# Mutating a nanobody against an EF-Tu-like domain

The target is a translation elongation factor EFTu-like domain-containing protein from the Patescibacteria group.

Target sequence: MVEKKETTPGEEIGKVIHYFGKAMVAVVRLTGNLAVGDTVKIMRDEEEREEKVESMQVDHQPVESGKAGDEVAIKVSSPTKEGAVVYKIA

Starting nanobody, numbered sequentially along the chain: QVQLVESGGGLVQPGGSLRLSCAASGFTFYDADMGWYRQAPGKQRELVARFYDDGNTRYADSVKGRFTISGDNAKNTVYLQMNSLKPEDTAVYYCNAAQYPYSGPLKVEEYWGQGTQVTVSS

Here is the predicted structure of the unmutated complex.
């Protein structure tokens, strides 16, 4: 018996709703949980990359975690487009 | 050096309208957002609306469809058009601005106005 497996990058936990280009800060609307220390994959079109969440802000205040409905700011290592989908890895 | 000046508050009957303005000086609207928060007596300050430097907007669920935030980037000014006002909208409304530095760890430089009173009562 052969079982087909999904090839998705993981659990979708949000989408990028804004990007501050010189600061390299992405704002993510969460649909799932995210915490400092998690690693995410950010995907748009043919581009994908991994980012470790080293810090997070909600309403301009540092937080250690966010949940569905929060809009979190995170620092990213390369340009990120509005509309990119964010997946939590593992 | 950065100053935020609110105007447009006042007393209005239920169902009425007000337009708030917030002018920023000493502030360059780049890698930044501006917005409105409100605080009613005995309650925590809450986000009402946010305006990003690319023109995107966000609203609290309690005001969607009734309030509209807009901005004039050339004048470093944001406005809050408040329609269909309810007694529950009574609060001090504060202008907020935040700017992200180019480098370093995630941090934000945040600024607040002195607030303008909005009272919705018969």
């Amino acid at each position: 018996m052969v079982e087909k497996k999904e090839t998705t990058p993981g659990e979708e936990i949000g989408k990028v709703i804004h990007y501050f280009g010189k600061a390299m800060v992405a704002v993510v609307r969460l649909t799932g949980n995210l915490a400092v220390g998690d690693t995410v994959k950010i995907m748009r079109d043919e581009e994908e990359r991994e980012e470790k969440v080293e810090s997070m802000q909600v309403d301009h205040q540092p937080v250690e975690s966010g949940k569905a409905g929060d809009e979190v700011a995170i620092k990213v290592s390369s340009p990120t487009k509005e509309g990119a989908v964010v997946y939590k890895i593992a | 050096q950065v100053q935020l000046v609110e105007s447009g508050g006042g007393l209005v009957q239920p169902g009425g309208s007000l337009r708030l303005s917030c002018a920023a000086s000493g502030f360059t609207f780049y890698d930044a957002d501006m917005g409105w928060y409100r605080q009613a007596p005995g309650k925590q300050r809450e986000l009402v609306a946010r305006f990003y430097d690319d023109g995107n907007t966000r609203y609290a669920d309690s005001v969607k469809g009734r309030f509209t935030i807009s901005g004039d980037n050339a004048k470093n000014t944001v406005y809050l058009q408040m329609n269909s006002l309810k007694p529950e909208d009574t609060a001090v409304y504060y202008c907020n601005a935040a700017q992200y530095p180019y480098s370093g760890p995630l941090k934000v430089e945040e600024y607040w106005g002195q607030g303008t009173q909005v009272t919705v009562s018969s």

Nothing was measured at the bench: all structures and effects on binding are computed predictions.

## 1. p.Ala32Lys/p.Asp54Glu

In the starting nanobody, the first reference, Ala32 grazed target Phe20, while Asp54 packed against and hydrogen-bonded to target His18. Predicted affinity fell. Lys32 added nothing, Glu54 had no stable partner, and the salt bridge from binder Arg50 to target Asp59 disappeared. The longer acid may have fitted His18 poorly.

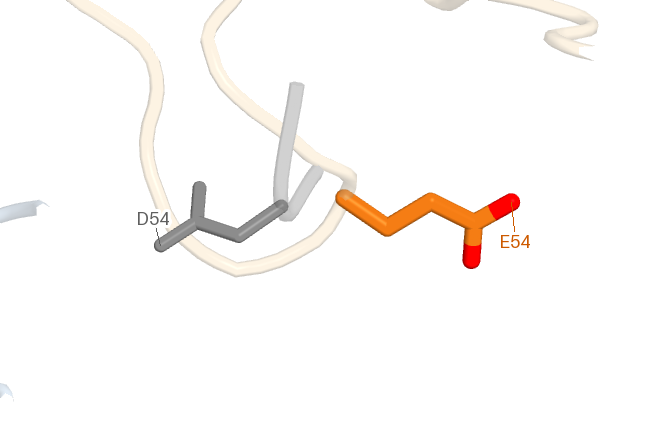
The p.Asp54Glu site, old binder overlaid on the new pose, with old side chain gray, new orange and no target residue (otherwise blue) near enough to draw. Here and below, any dashes link polar atoms that lie close in one sampled model; the text counts only contacts that most of the models share.

## 2. p.Asp31Gly/p.Arg50Thr

Asp31 packed on target Phe20, Lys22 and Ala23 and hydrogen-bonded to the Gly21–Ala23 backbone; Arg50 paired with target Asp59. The modelled interaction became much weaker. Gly31 only brushed Phe20 and Thr50 held nothing, so either lost polar anchor could have been responsible.

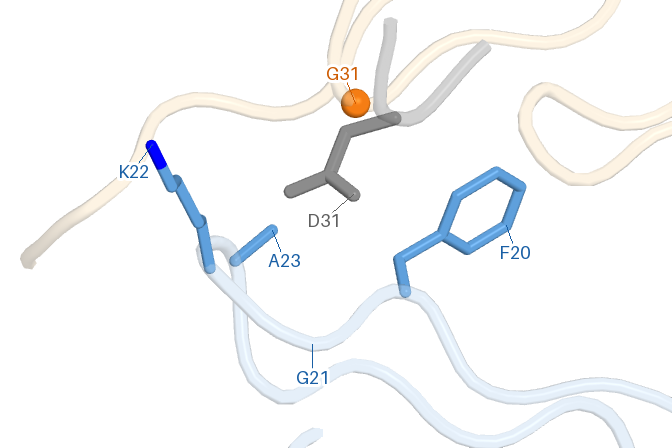
The p.Asp31Gly site beside target Phe20, Gly21, Lys22 and Ala23.

## 3. p.Tyr52Arg/p.Asp53Tyr

Tyr52 lay against target His18 and Phe20, while Asp53 hydrogen-bonded to His18 and touched Phe20. This variant was predicted to bind more weakly. Arg52 reached target Glu71 and Tyr53 took over the ring packing, but apparently neither repaid the hydrogen bonds lost by binder Asp53 and Asp31.

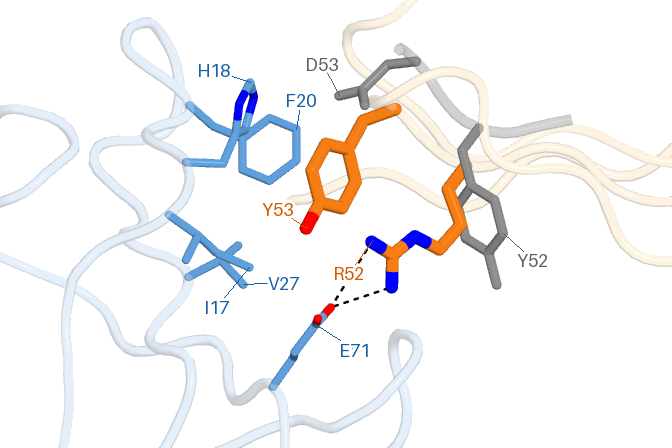
The p.Tyr52Arg/p.Asp53Tyr sites near target His18, Phe20 and Glu71, old binder overlaid on the new pose.

## 4. p.Asn56Gly/p.Leu106Ile

Asn56 hydrogen-bonded to target Glu82, and Leu106 rested on target Val25 and Ser55–Gln57. The pair was predicted to be neutral, and the reference stayed. Gly56 lost its contact, while Ile106 kept Val25 and Gln57 and reached target Ala73–Lys75. Unless the effects cancelled, the Glu82 bond mattered little and the patch accepted either aliphatic shape.

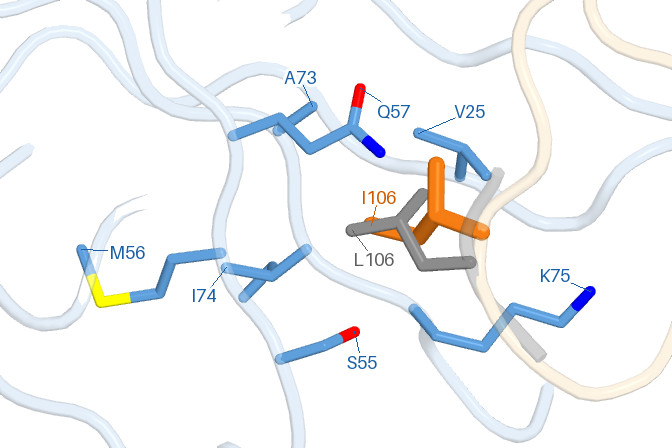
The p.Leu106Ile site among target Val25, Ser55–Gln57 and Ala73–Lys75.

## 5. p.Asp33Tyr/p.Asp53Ala

Asp33 hydrogen-bonded to target His60, and Asp53 to target His18. Predicted affinity dropped sharply. Tyr33 kept a bond to His60 and packed on it and target Phe20, but Ala53 made no lasting contact, and binder Asp31 loosened from target Ala23. Losing the His18 bond or crowding by the new ring could explain the drop.

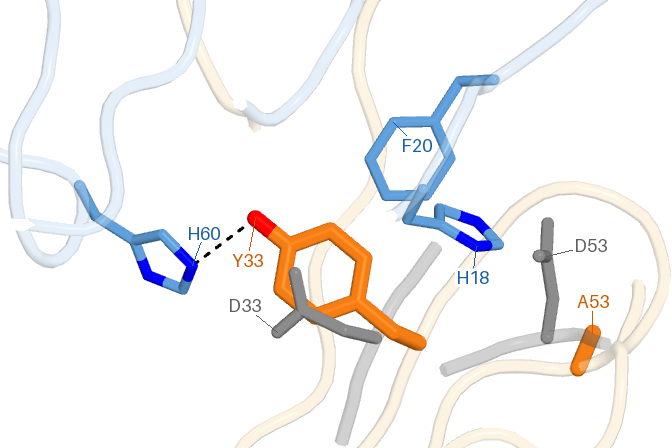
The p.Asp33Tyr/p.Asp53Ala sites with target His18, Phe20 and His60.

## 6. p.Arg58Lys/p.Tyr100Leu

Arg58 packed on target Ile17 and formed a salt bridge with target Glu71. Tyr100 covered target Phe20 and Val25 and hydrogen-bonded to target Gln57. The mutations were predicted to be strongly deleterious. No reliable complex emerged, so contacts could not explain why, although lysine lacks arginine's flat guanidinium and leucine lacks tyrosine's ring and hydroxyl.

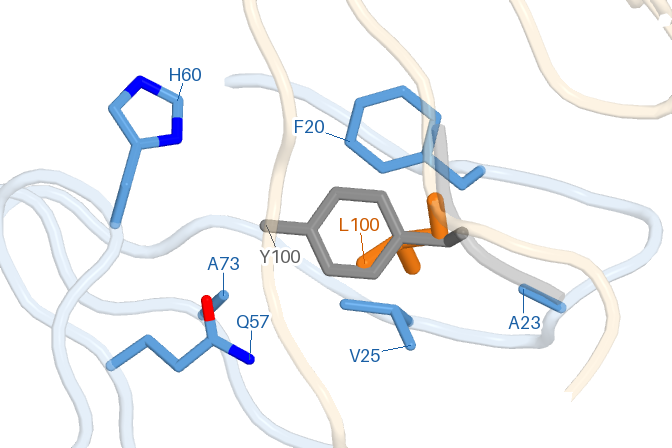
The p.Tyr100Leu site near target Phe20, Val25, Gln57 and His60.

## 7. p.Asp53Glu/p.Arg58Tyr

Asp53 engaged target His18 and Phe20; Arg58 engaged target Ile17 and Glu71. Much weaker binding was predicted. Tyr58 retained the packing and bonded to the Ile17 backbone, and binder Arg50 picked up the Glu71 salt bridge. Glu53 found no steady partner, suggesting that the acid's length mattered as well as its charge.

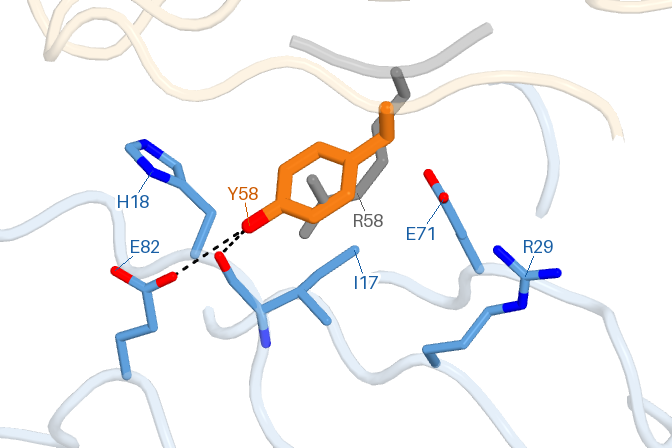
The p.Arg58Tyr site near target Ile17, Arg29 and Glu71.

## 8. p.Arg50Met/p.Leu106Asp

Arg50 paired with target Asp59, and Leu106 covered the patch around target Val25. The modelled interaction weakened greatly, and the nanobody could not be placed with confidence. Methionine cannot form a salt bridge, and a carboxylate is probably costly to bury against valine.

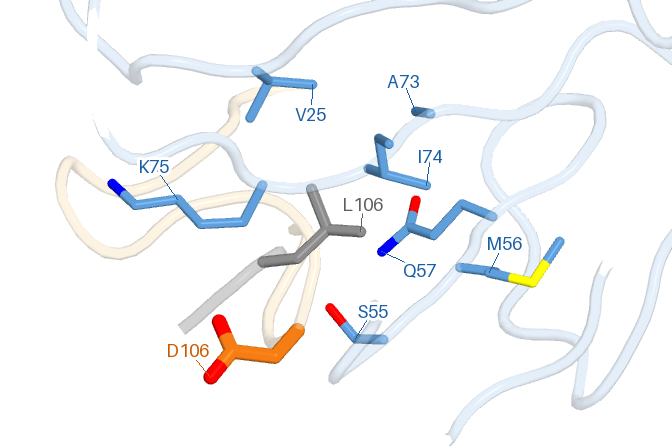
The p.Leu106Asp site among target Val25, Ser55–Gln57 and Ala73–Lys75.

## 9. p.Tyr52Gln/p.Asp54Val

Tyr52 and Asp54 both touched target His18, the tyrosine also meeting target Phe20. These mutations were expected to hurt badly. The pose was too uncertain to read, but removing both an aromatic ring and a hydrogen-bond partner plausibly left His18 poorly held.

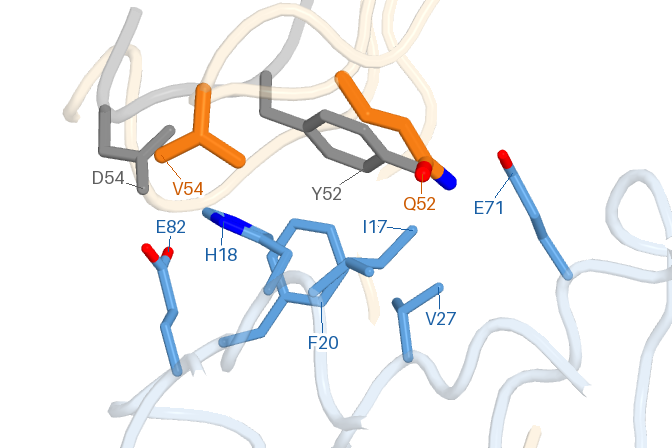
The p.Tyr52Gln/p.Asp54Val sites near target His18, Phe20 and Glu82.

## 10. p.Arg50Thr/p.Glu110Ser

Arg50 bridged to target Asp59, while Glu110 hydrogen-bonded to neighbouring His60 and Gln61. Predicted affinity fell steeply, with no dependable pose. Both short replacements probably failed to reach this target loop, although p.Arg50Thr had already accompanied a large loss, leaving Glu110's share unclear.

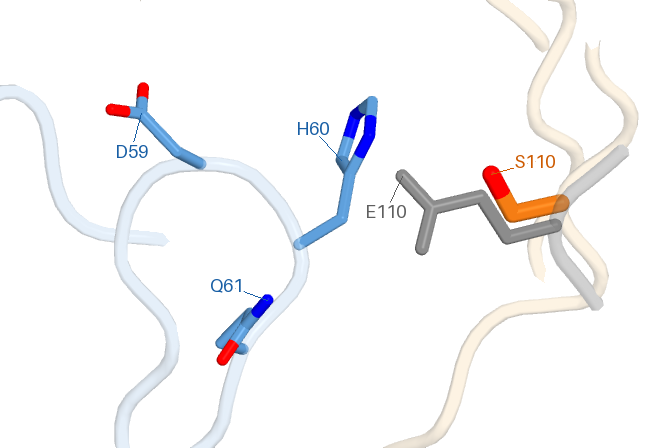
The p.Glu110Ser site beside target Asp59, His60 and Gln61.

## 11. p.Ala32Trp/p.Tyr100Leu

Ala32 sat at the edge of target Phe20, which Tyr100 covered along with target Val25. The variant was predicted to bind far more weakly, and its placement was unresolved. Tryptophan may have been too bulky, but p.Tyr100Leu recurring in another large loss suggested a need for the tyrosine.

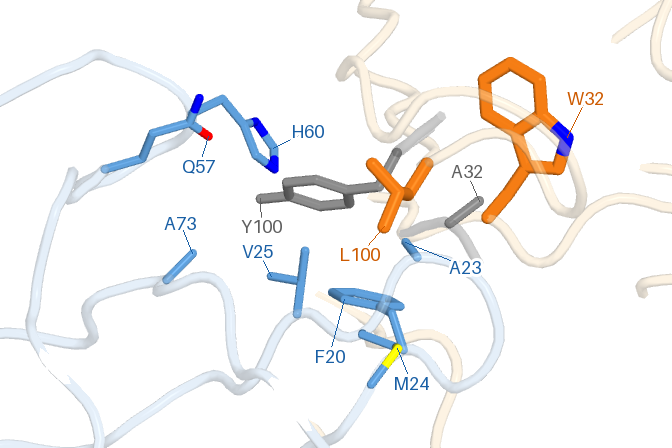
The p.Ala32Trp/p.Tyr100Leu sites near target Phe20, Val25 and Gln57, variant overlaid on the earlier design's pose.

## 12. p.Tyr30Ser/p.Pro101Leu

Tyr30 packed on target Lys22, and Pro101 skimmed target Ala23 and Lys75. Predicted affinity rose, making this the new reference. Ser30 and Leu101 made only glancing contacts; binder Tyr100 gained target Ala73 while binder Arg58 lost target Ile17. The contacts offered no clear explanation, though removing proline may have let CDR3 settle differently.

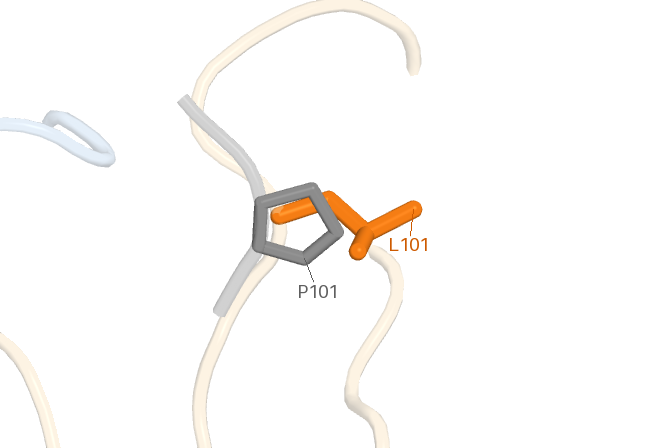
The p.Pro101Leu site, with no target residue near enough to draw.

## 13. p.Tyr52Leu/p.Leu106Glu

Tyr52 rested on target His18 and Phe20, and Leu106 on the surface around target Val25. The pair was predicted to be severely deleterious and gave no trustworthy pose. Leucine may be a poor substitute for a ring against rings, and glutamate, like aspartate earlier, probably suited the Val25 patch badly.

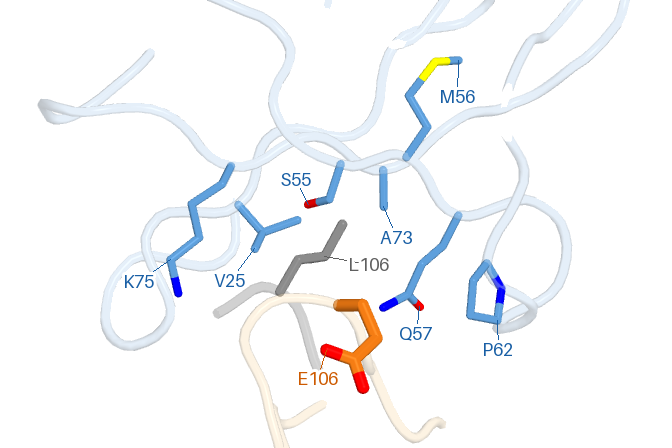
The p.Leu106Glu site near target Val25, Ser55–Gln57, Ala73 and Lys75.

## 14. p.Tyr102Phe/p.Gly104Arg

Tyr102 leaned on target Lys22, and the Gly104 backbone hydrogen-bonded to target Lys75. The modelled interaction got stronger, and both mutations joined the reference. Phe102 packed on target Ala23 and Met24, Arg104 formed a salt bridge with target Glu54, and binder Tyr100 gained a bond to target His60. The nonpolar packing, the charge pair or both may have helped.

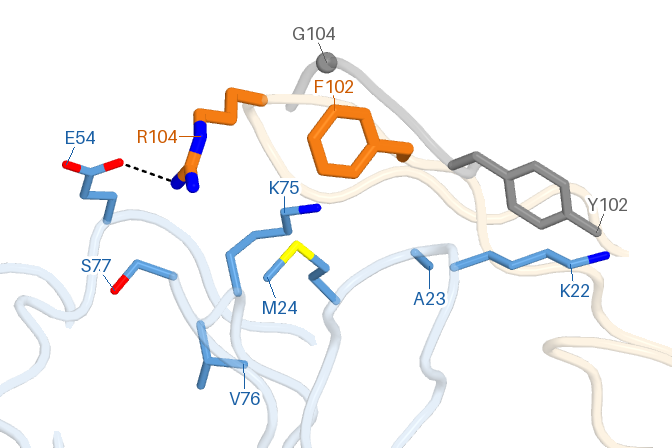
The p.Tyr102Phe/p.Gly104Arg sites near target Lys22–Met24, Glu54 and Lys75.

## 15. p.Asp31Glu/p.Leu101Pro

Asp31 hydrogen-bonded to the target's Gly21–Ala23 backbone, while Leu101 lightly touched target Ala23 and Lys75. Weaker binding was predicted. Glu31 kept the bonds to Lys22 and Ala23 but missed Gly21, and binder Leu106 lost target Lys75. The extra methylene may have spoiled the fit, or the restored proline may have undone the earlier gain.

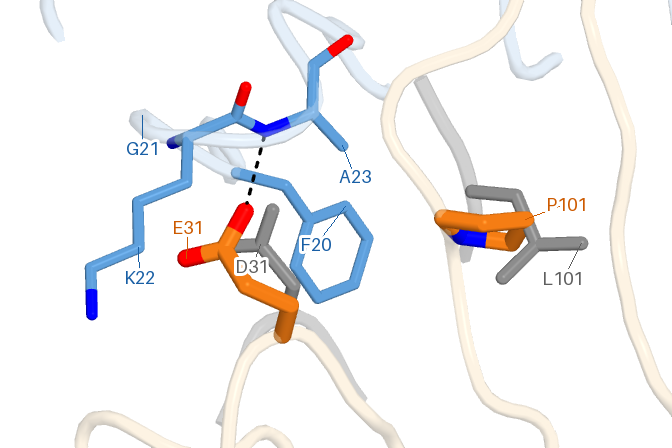
The p.Asp31Glu/p.Leu101Pro sites, with target Phe20–Ala23.

## 16. p.Asp31Arg/p.Asp53Gln

Asp31 held the target's Gly21–Ala23 loop, and Asp53 bonded to target His18. Predicted affinity plunged, leaving no credible pose. Arginine cannot accept hydrogen bonds from backbone amides and may have been repelled by target Lys22, while glutamine, like glutamate, was perhaps too long at position 53.

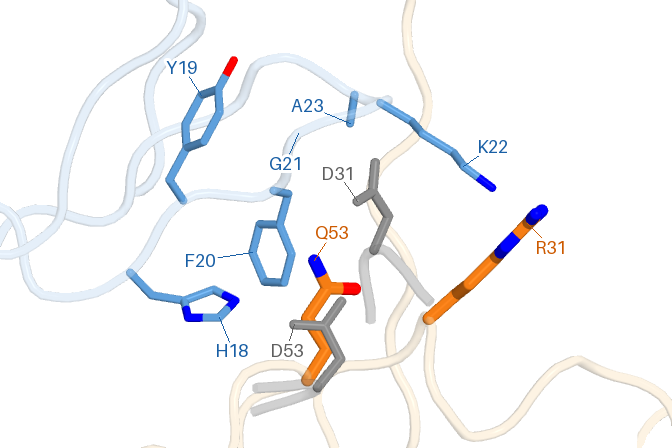
The p.Asp31Arg/p.Asp53Gln sites near target His18–Ala23, variant overlaid on the earlier design's pose.

## The resulting nanobody

Variant 14 was the best overall, carrying p.Tyr30Ser/p.Pro101Leu/p.Tyr102Phe/p.Gly104Arg. It was predicted to bind much more tightly than the starting nanobody, with moderate confidence in the interface.

Final sequence: QVQLVESGGGLVQPGGSLRLSCAASGFTFSDADMGWYRQAPGKQRELVARFYDDGNTRYADSVKGRFTISGDNAKNTVYLQMNSLKPEDTAVYYCNAAQYLFSRPLKVEEYWGQGTQVTVSS

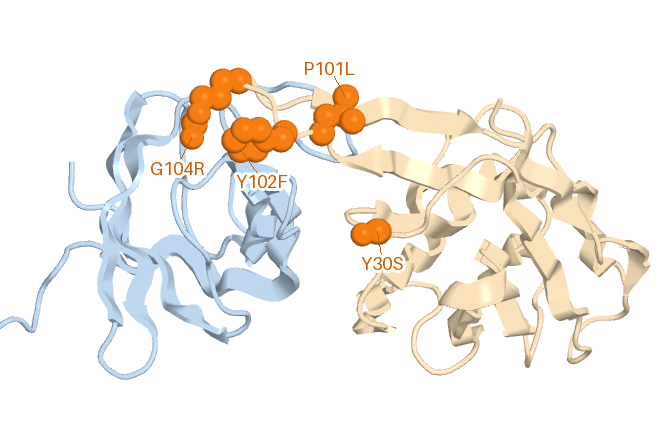
The final complex, target pale blue and binder pale orange, with side chains differing from the start as orange spheres.

## What this target wants

Because mutations came in pairs, each positional preference is an inference. The predictions favored short acids on the binder: Asp31 against the target's Gly21–Ala23 backbone, and Asp53 and Asp54 against its His18. They favored Tyr52 and Tyr100 around target Phe20, and leucine or isoleucine at 106 over target Val25. Binder Arg50 and Arg58 complemented target Asp59 and Glu71, while binder Asp33 and Glu110 held target His60.

The predicted gains came from the margins: a small residue at binder position 30 together with leucine at 101, and phenylalanine at 102 near target Met24 together with arginine at 104 facing target Glu54.

The predictions argued against lengthening or removing the aspartates at binder positions 31, 53 and 54, replacing Arg50 or Arg58, losing the rings at 52 and 100, enlarging Ala32, or putting an acid at 106.